Minibinder variants against a methyltransferase

The target is methylated-DNA--protein-cysteine methyltransferase from Sutterellaceae.

Target sequence: MEEKSVVTMTYQTPCGELLLGTTSGALIQADWVAGWHEATVRARLNRYLGNPVFESGTDPVLEETASQLDDYFAGKRKSFDLPLRFLGTEFQTAVWDSLRKIPFGRVTTYGEIAEAIGKPKAMRAVGIAVGENPFSIIVPCHRVVGRDGSLTGYGGGFDAKRYLLNLEGIRLPSAVQQEFRF

Starting binder: MSERQKEIMYPLAEIYEAALVVTDELMKLEDKSDEETRKEIEKMLEELDKVFPILKRIRDAIQ

Folding the sequences together gives this model.
């Protein structure tokens, strides 16, 4: 069994903290430091990498990831060009690949993703896979909303999802109306 | 999280991930199966779907 090492670095955003992780020249995580989601991502990495050693540090991929995230939050970048490696089930990977195709400033629904991956009856499983996205922001699961435009679950919480959608100029009927009333 | 919360949270996350792996394998098997077998697999998937809300309820209880 090959033992792998994962180099990690924290990254501060206006809407939460991310943990970035690389192994063998590829980004394998960029997930919110948020209890449950962090725990499930770690469990998955342990499963697929054979209980690797996690060490704080930096490398060129982590530095490039942080640089692209800086540009995204500054409004200078709308898409990411990073060496991602998906570690997960075939179903998860299919869902996450579909998420990569959602353009900046656009949204999609769980049903549309289910159709895009050829599994139109698997909408509940799609929702679970979207919620387990290991690459927050970079793979845009925040752009997935309910058919009625409602905010559904998100690994970083509703405040983070709302922040990201607002940054991208996405206006949802319920979210915009609620903000004005507060 | 407290150390006690971590001692429960991490094994719970491992169970959650294992359930996702089983779900994926059942879905792949369903694709390769005749109609009668697909109905049986769908029943298994329905039971497995009941596990996820329970795991989330346990998660919420320890936070």
């Amino acid at each position: 069994m090959e033992e792998k090492s994962v180099v990690t670095m924290t990254y501060q955003t206006p809407c939460g903290e991310l943990l970035l992780g690389t192994t063998s020249g590829a980004l394998i995580q960029a997930d919110w430091v948020a209890g449950w989601h962090e725990a499930t991502v770690r469990a998955r990495l342990n499963r697929y990498l054979g209980n690797p050693v996690f060490e704080s540090g930096t490398d060129p991929v982590l530095e490039e990831t942080a640089s692209q995230l800086d540009d995204y939050f500054a409004g200078k970048r709308k898409s990411f060009d990073l060496p991602l490696r998906f570690l997960g089930t075939e179903f998860q990977t299919a869902v996450w690949d579909s998420l990569r195709k959602i353009p900046f400033g656009r949204v999609t629904t769980y049903g549309e993703i289910a159709e895009a991956i050829g599994k139109p009856k698997a909408m509940r499983a799609v929702g679970i896979a979207v919620g387990e996205n290991p690459f927050s922001i970079i793979v845009p699961c925040h752009r997935v909303v309910g058919r009625d435009g409602s905010l559904t679950g998100y690994g970083g919480g509703f405040d983070a999802k709302r922040y990201l959608l607002n940054l991208e100029g996405i206006r949802l009927p319920s979210a915009v109306q609620q903000e004005f009333r507060f | 999280m407290s150390e006690r919360q971590k001692e429960i949270m991490y094994p719970l996350a491992e169970i959650y991930e294992a359930a996702l792996v089983v779900t994926d394998e059942l879905m792949k098997l369903e694709d390769k199966s005749d109609e009668e077998t697909r109905k049986e697999i769908e029943k298994m998937l329905e039971e497995l779907d009941k596990v996820f809300p329970i795991l989330k309820r346990i998660r919420d209880a320890i936070q």

Every structure and outcome here is a computed prediction of the interface, not a laboratory measurement.

Variant 1. What does p.Asp24His, in the binder's first helix, do to the starting baseline? Prediction: Computed binding goes up. Asp24 touches target Thr89 and hydrogen-bonds to the backbone of target Phe91. His24 instead hydrogen-bonds to Thr89 and lies against Thr89, Phe91 and Gln92. The ring probably suits this patch by combining polar atoms with a broader surface, although binder Tyr16 and Phe52 lose some contact elsewhere. This variant becomes the baseline.

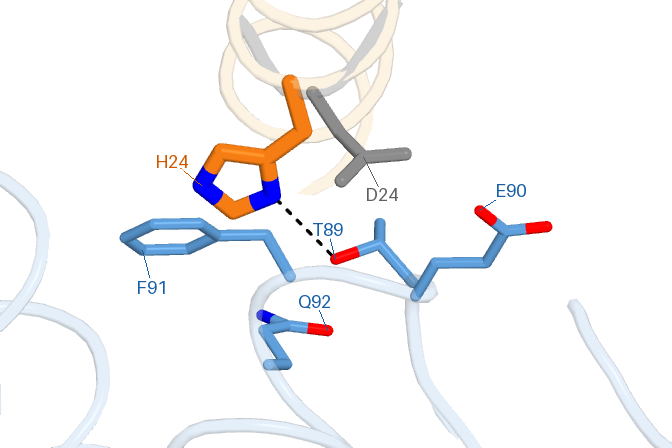
Binder p.Asp24His beside target Thr89, Phe91 and Gln92, with the old side chain gray, the new one orange and target residues blue. In every panel, a dashed line is a polar contact in that particular model; a bond that most other predictions lack is treated as absent in the text.

Variant 2. How do p.Ala13Leu, p.Glu17Arg and p.Asp31Asn fare together? Prediction: Predicted binding is much weaker, with no reliable binding arrangement. In the baseline, Ala13 nestles against target Trp36, Ala39 and Thr40, while Glu17 and Asp31 form salt bridges with target Arg44 and Lys119. Leucine may crowd the first site, and the other mutations remove both negative charges, but their effects cannot be separated. The baseline stays.

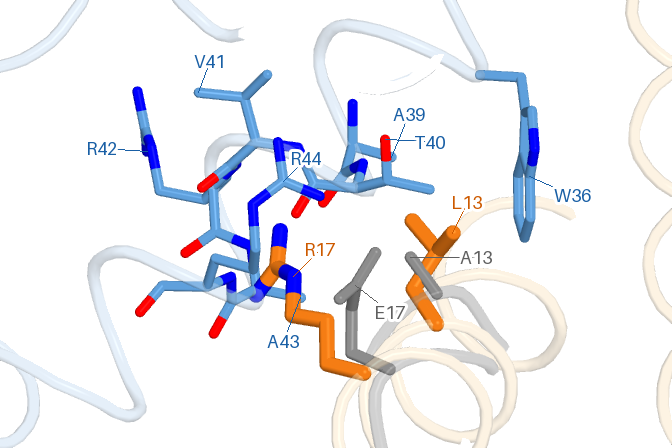
Binder p.Glu17Arg and p.Ala13Leu, overlaid on the baseline pose, near target Trp36, Thr40 and Arg44.

Variant 3. What follows from p.Glu17Val with p.Val21Ile? Prediction: Computed binding is essentially unchanged. Val17 gives up the salt bridge to target Arg44 but touches target Thr40, Ala43 and Arg44, and no longer puts a negative charge near target Glu132. These changes may offset each other. Ile21 meets target Arg47 and Thr89 just as valine does. Neither mutation is kept.

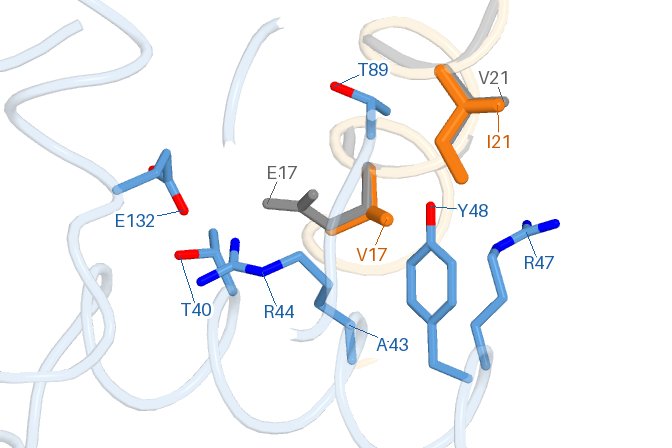
Binder p.Glu17Val and p.Val21Ile near target Ala43, Arg44, Arg47 and Thr89.

Variant 4. What is the effect of p.Tyr10His and p.Ala18Gly? Prediction: The predicted effect is neutral. The smaller ring of His10 still rests on target Ala39, and position 18 only grazes target Arg47 with either residue. Little changes at the interface, and the baseline stands.

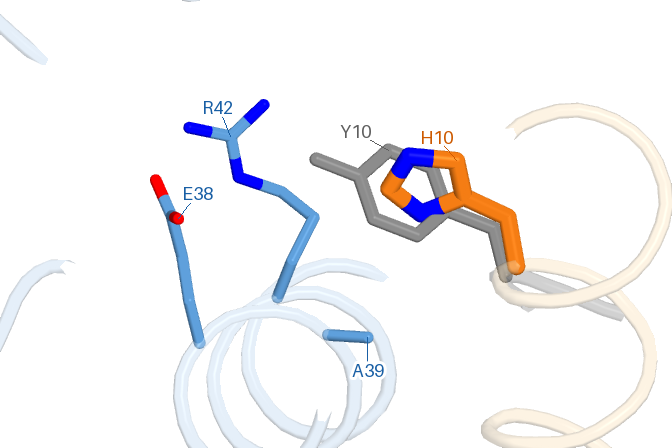
Binder p.Tyr10His beside target Glu38, Ala39 and Arg42.

Variant 5. How does the binder respond to p.Met1Tyr and p.Glu17Pro? Prediction: Computed binding goes down sharply, and the complex cannot be placed with confidence. Met1 only brushes target Gly35, whereas Glu17 faces target Ala43 and Arg44 from within the first helix. Since valine is tolerated at 17, proline's disruption of helical hydrogen bonding is a likelier cause than the lost charge. Both mutations are dropped.

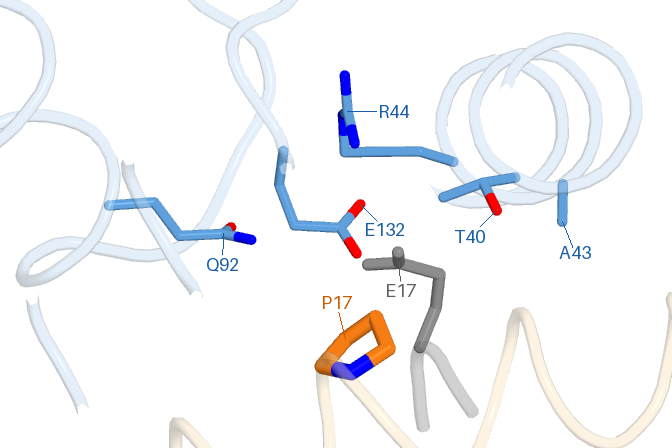
Binder p.Glu17Pro near target Thr40, Ala43 and Arg44.

Variant 6. What happens with p.Tyr10Leu, p.Glu14Thr and p.Lys28Asp? Prediction: The trio is predicted to strengthen binding. Leu10 rests on target Arg42 and Ala43, where tyrosine touches Ala39. Thr14 has less contact with target Ala43 than glutamate does, and Asp28 forfeits lysine's salt bridge to target Glu90. Leucine's nonpolar fit against the target helix may explain the gain, though it is not tested alone. All three enter the baseline.

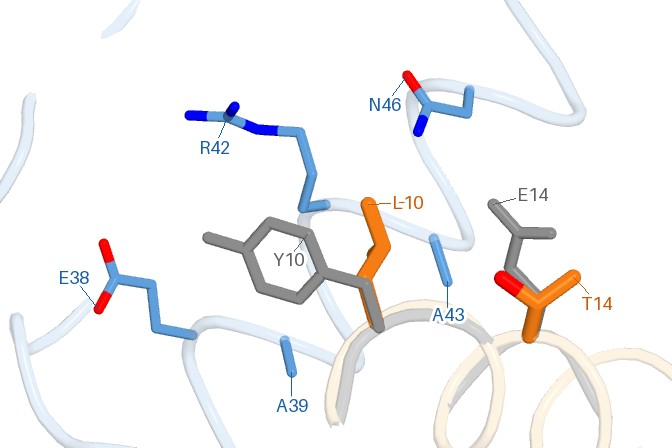
Binder p.Tyr10Leu and p.Glu14Thr near target Ala39, Arg42 and Ala43.

Variant 7. Where do p.Thr14Glu and p.Glu17Gln lead? Prediction: Predicted binding is about the same. Glu14 regains its contact with target Ala43. Neutral Gln17 still leans on target Arg44, shedding both the salt bridge and the like-charge pairing with target Glu132, which now hydrogen-bonds to binder Tyr16. Again the charge at 17 appears dispensable. The baseline is retained.

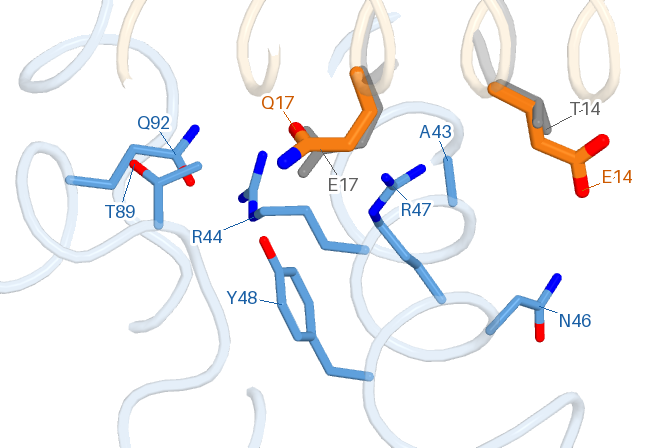
Binder p.Glu17Gln and p.Thr14Glu near target Ala43, Arg44 and Arg47.

Variant 8. What do p.Tyr16Val and p.Lys56Met do? Prediction: The predicted effect is strongly negative. Val16 still touches target Trp36, and Met56, in the second helix, lies against target Trp36 and Phe182, where lysine only skims Phe182. Binder Val21 loses touch with target Thr89. The contacts hardly explain so large a fall, but valine may leave space that the aromatic ring fills. The pair is discarded.

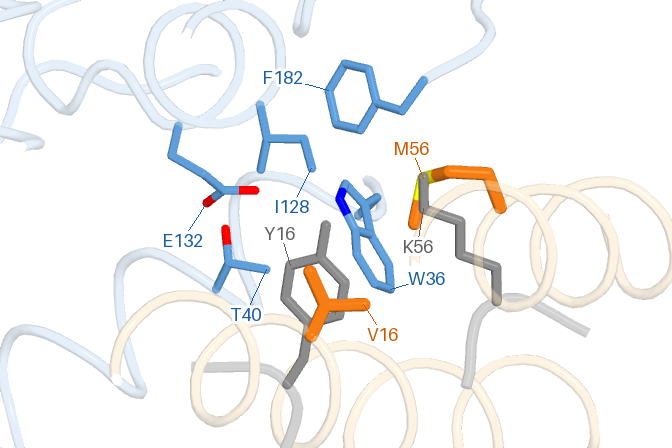
Binder p.Tyr16Val and p.Lys56Met near target Trp36, Ile128 and Phe182.

Variant 9. How does p.Val21Glu with p.Asp49Tyr compare with the baseline? Prediction: Computed binding holds level. Glu21 keeps valine's contacts and adds a salt bridge to target Arg47 and a hydrogen bond to target Tyr48. Tyr49 trades a salt bridge with target Arg124 for packing against Arg124 and Ile128, while binder Glu46 takes over the charge pairing. The cost of shielding polar groups from water may cancel the new bonds. Nothing is carried forward.

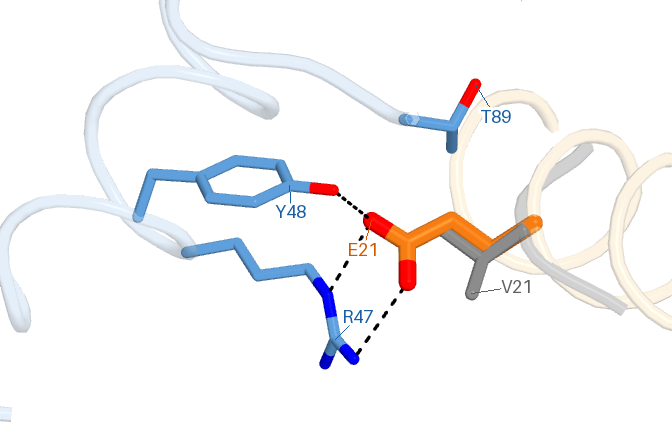
Binder p.Val21Glu beside target Arg47, Tyr48 and Thr89.

Variant 10. What does p.Tyr16Phe do alone? Prediction: It leaves predicted binding much as it is. Tyr16 sits against target Trp36, and Phe16 touches target Thr40, Ile128 and Glu132 as well. The hydroxyl seems unnecessary, with either aromatic ring serving here. The baseline keeps tyrosine.

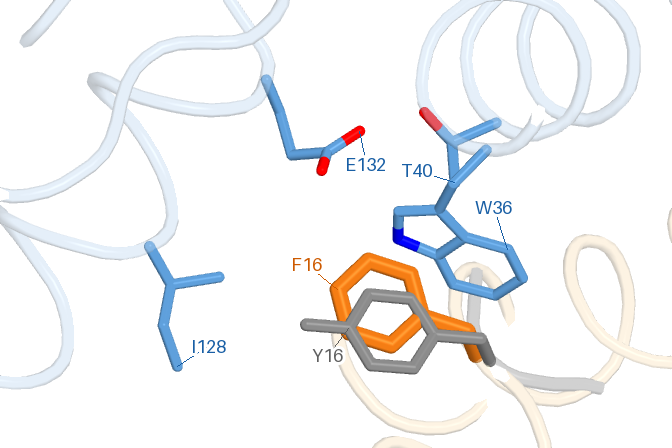
Binder p.Tyr16Phe among target Trp36, Thr40, Ile128 and Glu132.

Variant 11. What comes of p.Leu12Val, p.Ala13Met and p.Glu17Asp? Prediction: They are predicted to weaken binding greatly, leaving no dependable model of the complex. In the baseline, Leu12 and Ala13 both meet target Trp36, and Glu17 pairs with target Arg44. Aspartate preserves the charge, while methionine adds bulk where alanine sits close to the target helix. As in variant 2, crowding at 13 is plausible but not isolated. The baseline remains.

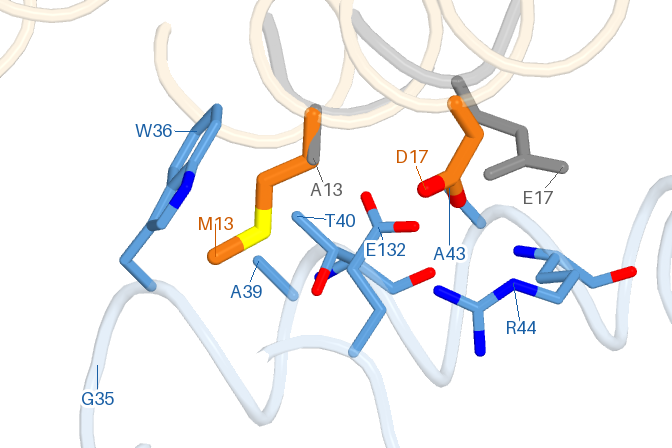
Binder p.Glu17Asp and p.Ala13Met, overlaid on the baseline pose, near target Trp36, Thr40 and Arg44.

Variant 12. What is the effect of p.His24Asp? Prediction: Predicted binding is weaker. Asp24 hydrogen-bonds to target Thr89 and touches Phe91, but lacks histidine's contact with Gln92. Binder Glu17 also switches its salt bridge from target Arg44 to Arg47. With the hydrogen bond preserved, the result suggests that the ring's wider coverage matters. His24 stays.

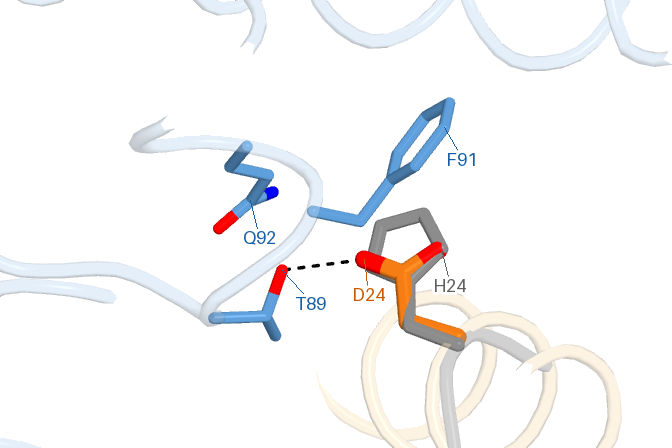
Binder p.His24Asp beside target Thr89, Phe91 and Gln92.

Variant 13. How do p.Leu10Phe, p.Tyr16Glu and p.Glu17Gln fare? Prediction: Computed binding goes down steeply. Phe10 loses leucine's hold on target Arg42 and Ala43. Glu16 still touches target Trp36 but brings a negative charge near target Glu132, and binder Asp49 loses its bridge to target Arg124. Gln17 is tolerated in variant 7, so positions 10 and 16 are the likelier causes. None of the three is adopted.

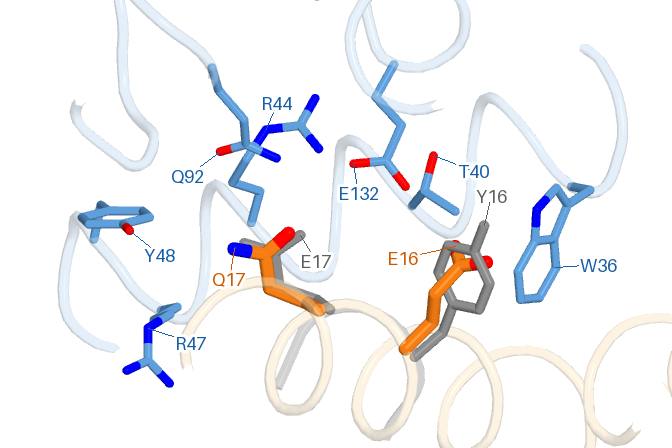
Binder p.Glu17Gln and p.Tyr16Glu near target Trp36, Arg44 and Glu132.

Variant 14. What happens with p.Leu20Tyr? Prediction: Predicted binding is far weaker. Both leucine and tyrosine touch target Ile128, and the only other contact change puts binder Asp28 near the like charge of target Glu90. That says little about the size of the loss, though a large, rigid ring with a polar tip may fit poorly in leucine's place. The baseline keeps Leu20.

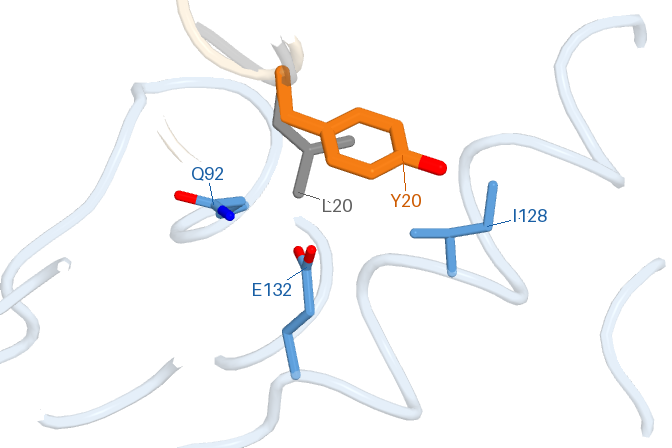
Binder p.Leu20Tyr near target Gln92, Ile128 and Glu132.

Variant 15. What follows from p.Pro11Lys and p.Arg59Ala? Prediction: The predicted effect is positive. Position 11 has no lasting target contact with either residue, but replacing proline may steady the first helix. Ala59 touches target Trp36 as arginine does, and its small size may let the second helix settle closer, since binder Lys56 now meets Trp36 too. Either mutation could be responsible, and both join the baseline.

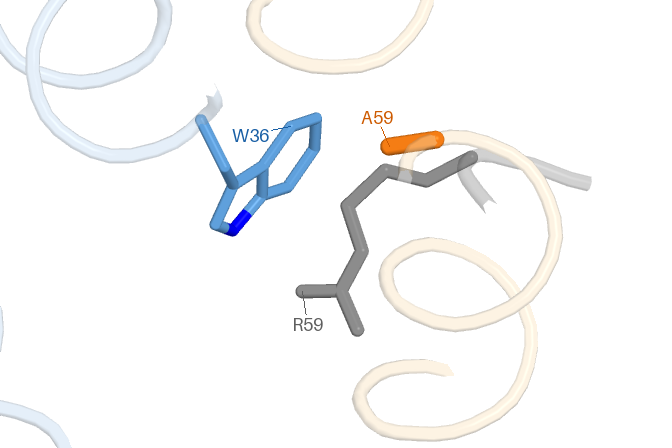
Binder p.Arg59Ala beside target Trp36.

Variant 16. What do p.Leu12Ala, p.Glu17Asp and p.Lys56Val do together? Prediction: Computed binding shows no real change. Ala12 and Val56 both keep contact with target Trp36, which binder Leu55 now also reaches. Asp17 touches target Ala43 and Arg44 and moves the salt bridge to Arg47. Tolerance of these mutations points further toward Met13 as the problem in variant 11 and Val16 in variant 8. The baseline is unaltered.

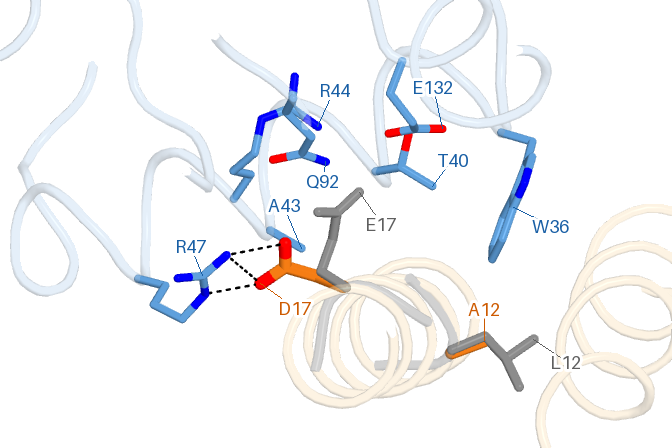
Binder p.Glu17Asp and p.Leu12Ala near target Trp36, Arg44 and Arg47.

Variant 17. How does p.Ala18Ser compare with the baseline? Prediction: Its predicted effect is negligible. Ser18 hydrogen-bonds to target Arg47, which alanine merely grazes. A bond at the interface's edge probably gains little over bonding to water. Ala18 stays.

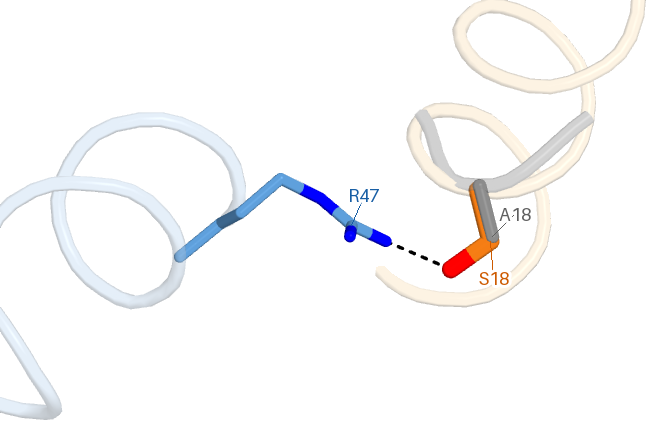
Binder p.Ala18Ser beside target Arg47.

Variant 18. What comes of p.Ala18Ser, p.His24Asp and p.Glu30Asp? Prediction: The combination is predicted to weaken binding. Ser18 again bonds to target Arg47, and position 30 stays clear of the target. Asp24 touches target Thr89 and bonds to the Phe91 backbone, but loses the ring's packing on Phe91 and Gln92. Binder Leu20 also leaves target Ile128. Given variants 12 and 17, losing histidine is the likeliest cause. The baseline holds.

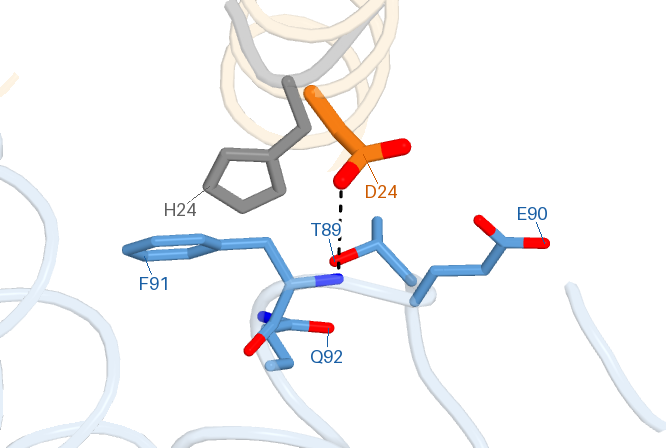
Binder p.His24Asp near target Thr89, Phe91 and Gln92.

The best design is variant 15, carrying p.Tyr10Leu, p.Pro11Lys, p.Glu14Thr, p.Asp24His, p.Lys28Asp and p.Arg59Ala. Its interface is modelled with confidence, and its predicted binding is far stronger than the starting binder's.

Final binder: MSERQKEIMLKLATIYEAALVVTHELMDLEDKSDEETRKEIEKMLEELDKVFPILKRIADAIQ

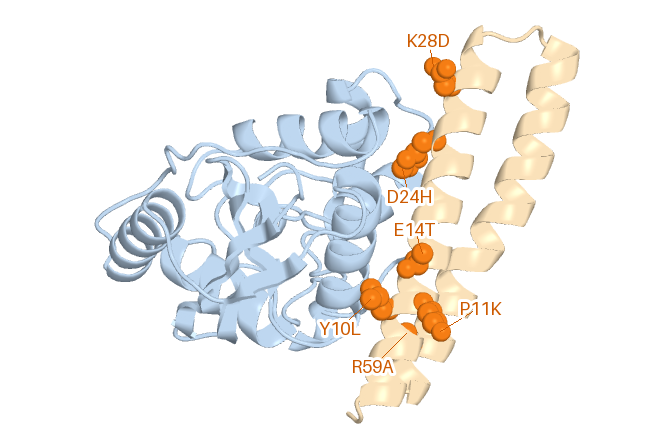
The whole final complex, with the target pale blue, the binder pale orange and side chains that differ from the start as orange spheres.

Against this target, the predictions favor a binder whose first helix carries most of the interface. Target Trp36 is surrounded by binder Met9, Leu12, Ala13 and Tyr16, joined by Lys56 and Ala59 from the second helix. The clearest preferences, each tested alone, are histidine over aspartate at 24, facing target Thr89, Phe91 and Gln92, and leucine over tyrosine at 20, against target Ile128. Combined mutations suggest a small residue at 13, an aromatic ring at 16 and leucine at 10, with lysine at 11 and alanine at 59 favored as a pair.

Binder Glu17, Asp31 and Asp49 pair with target Arg44, Lys119 and Arg124, but positions 17 and 49 tolerate uncharged replacements, and extra polar bonds from 18 or 21 bring no predicted gain. The predictions argue for avoiding proline in the first helix, bulk at 13 or 20, valine or glutamate at 16, and aspartate at 24.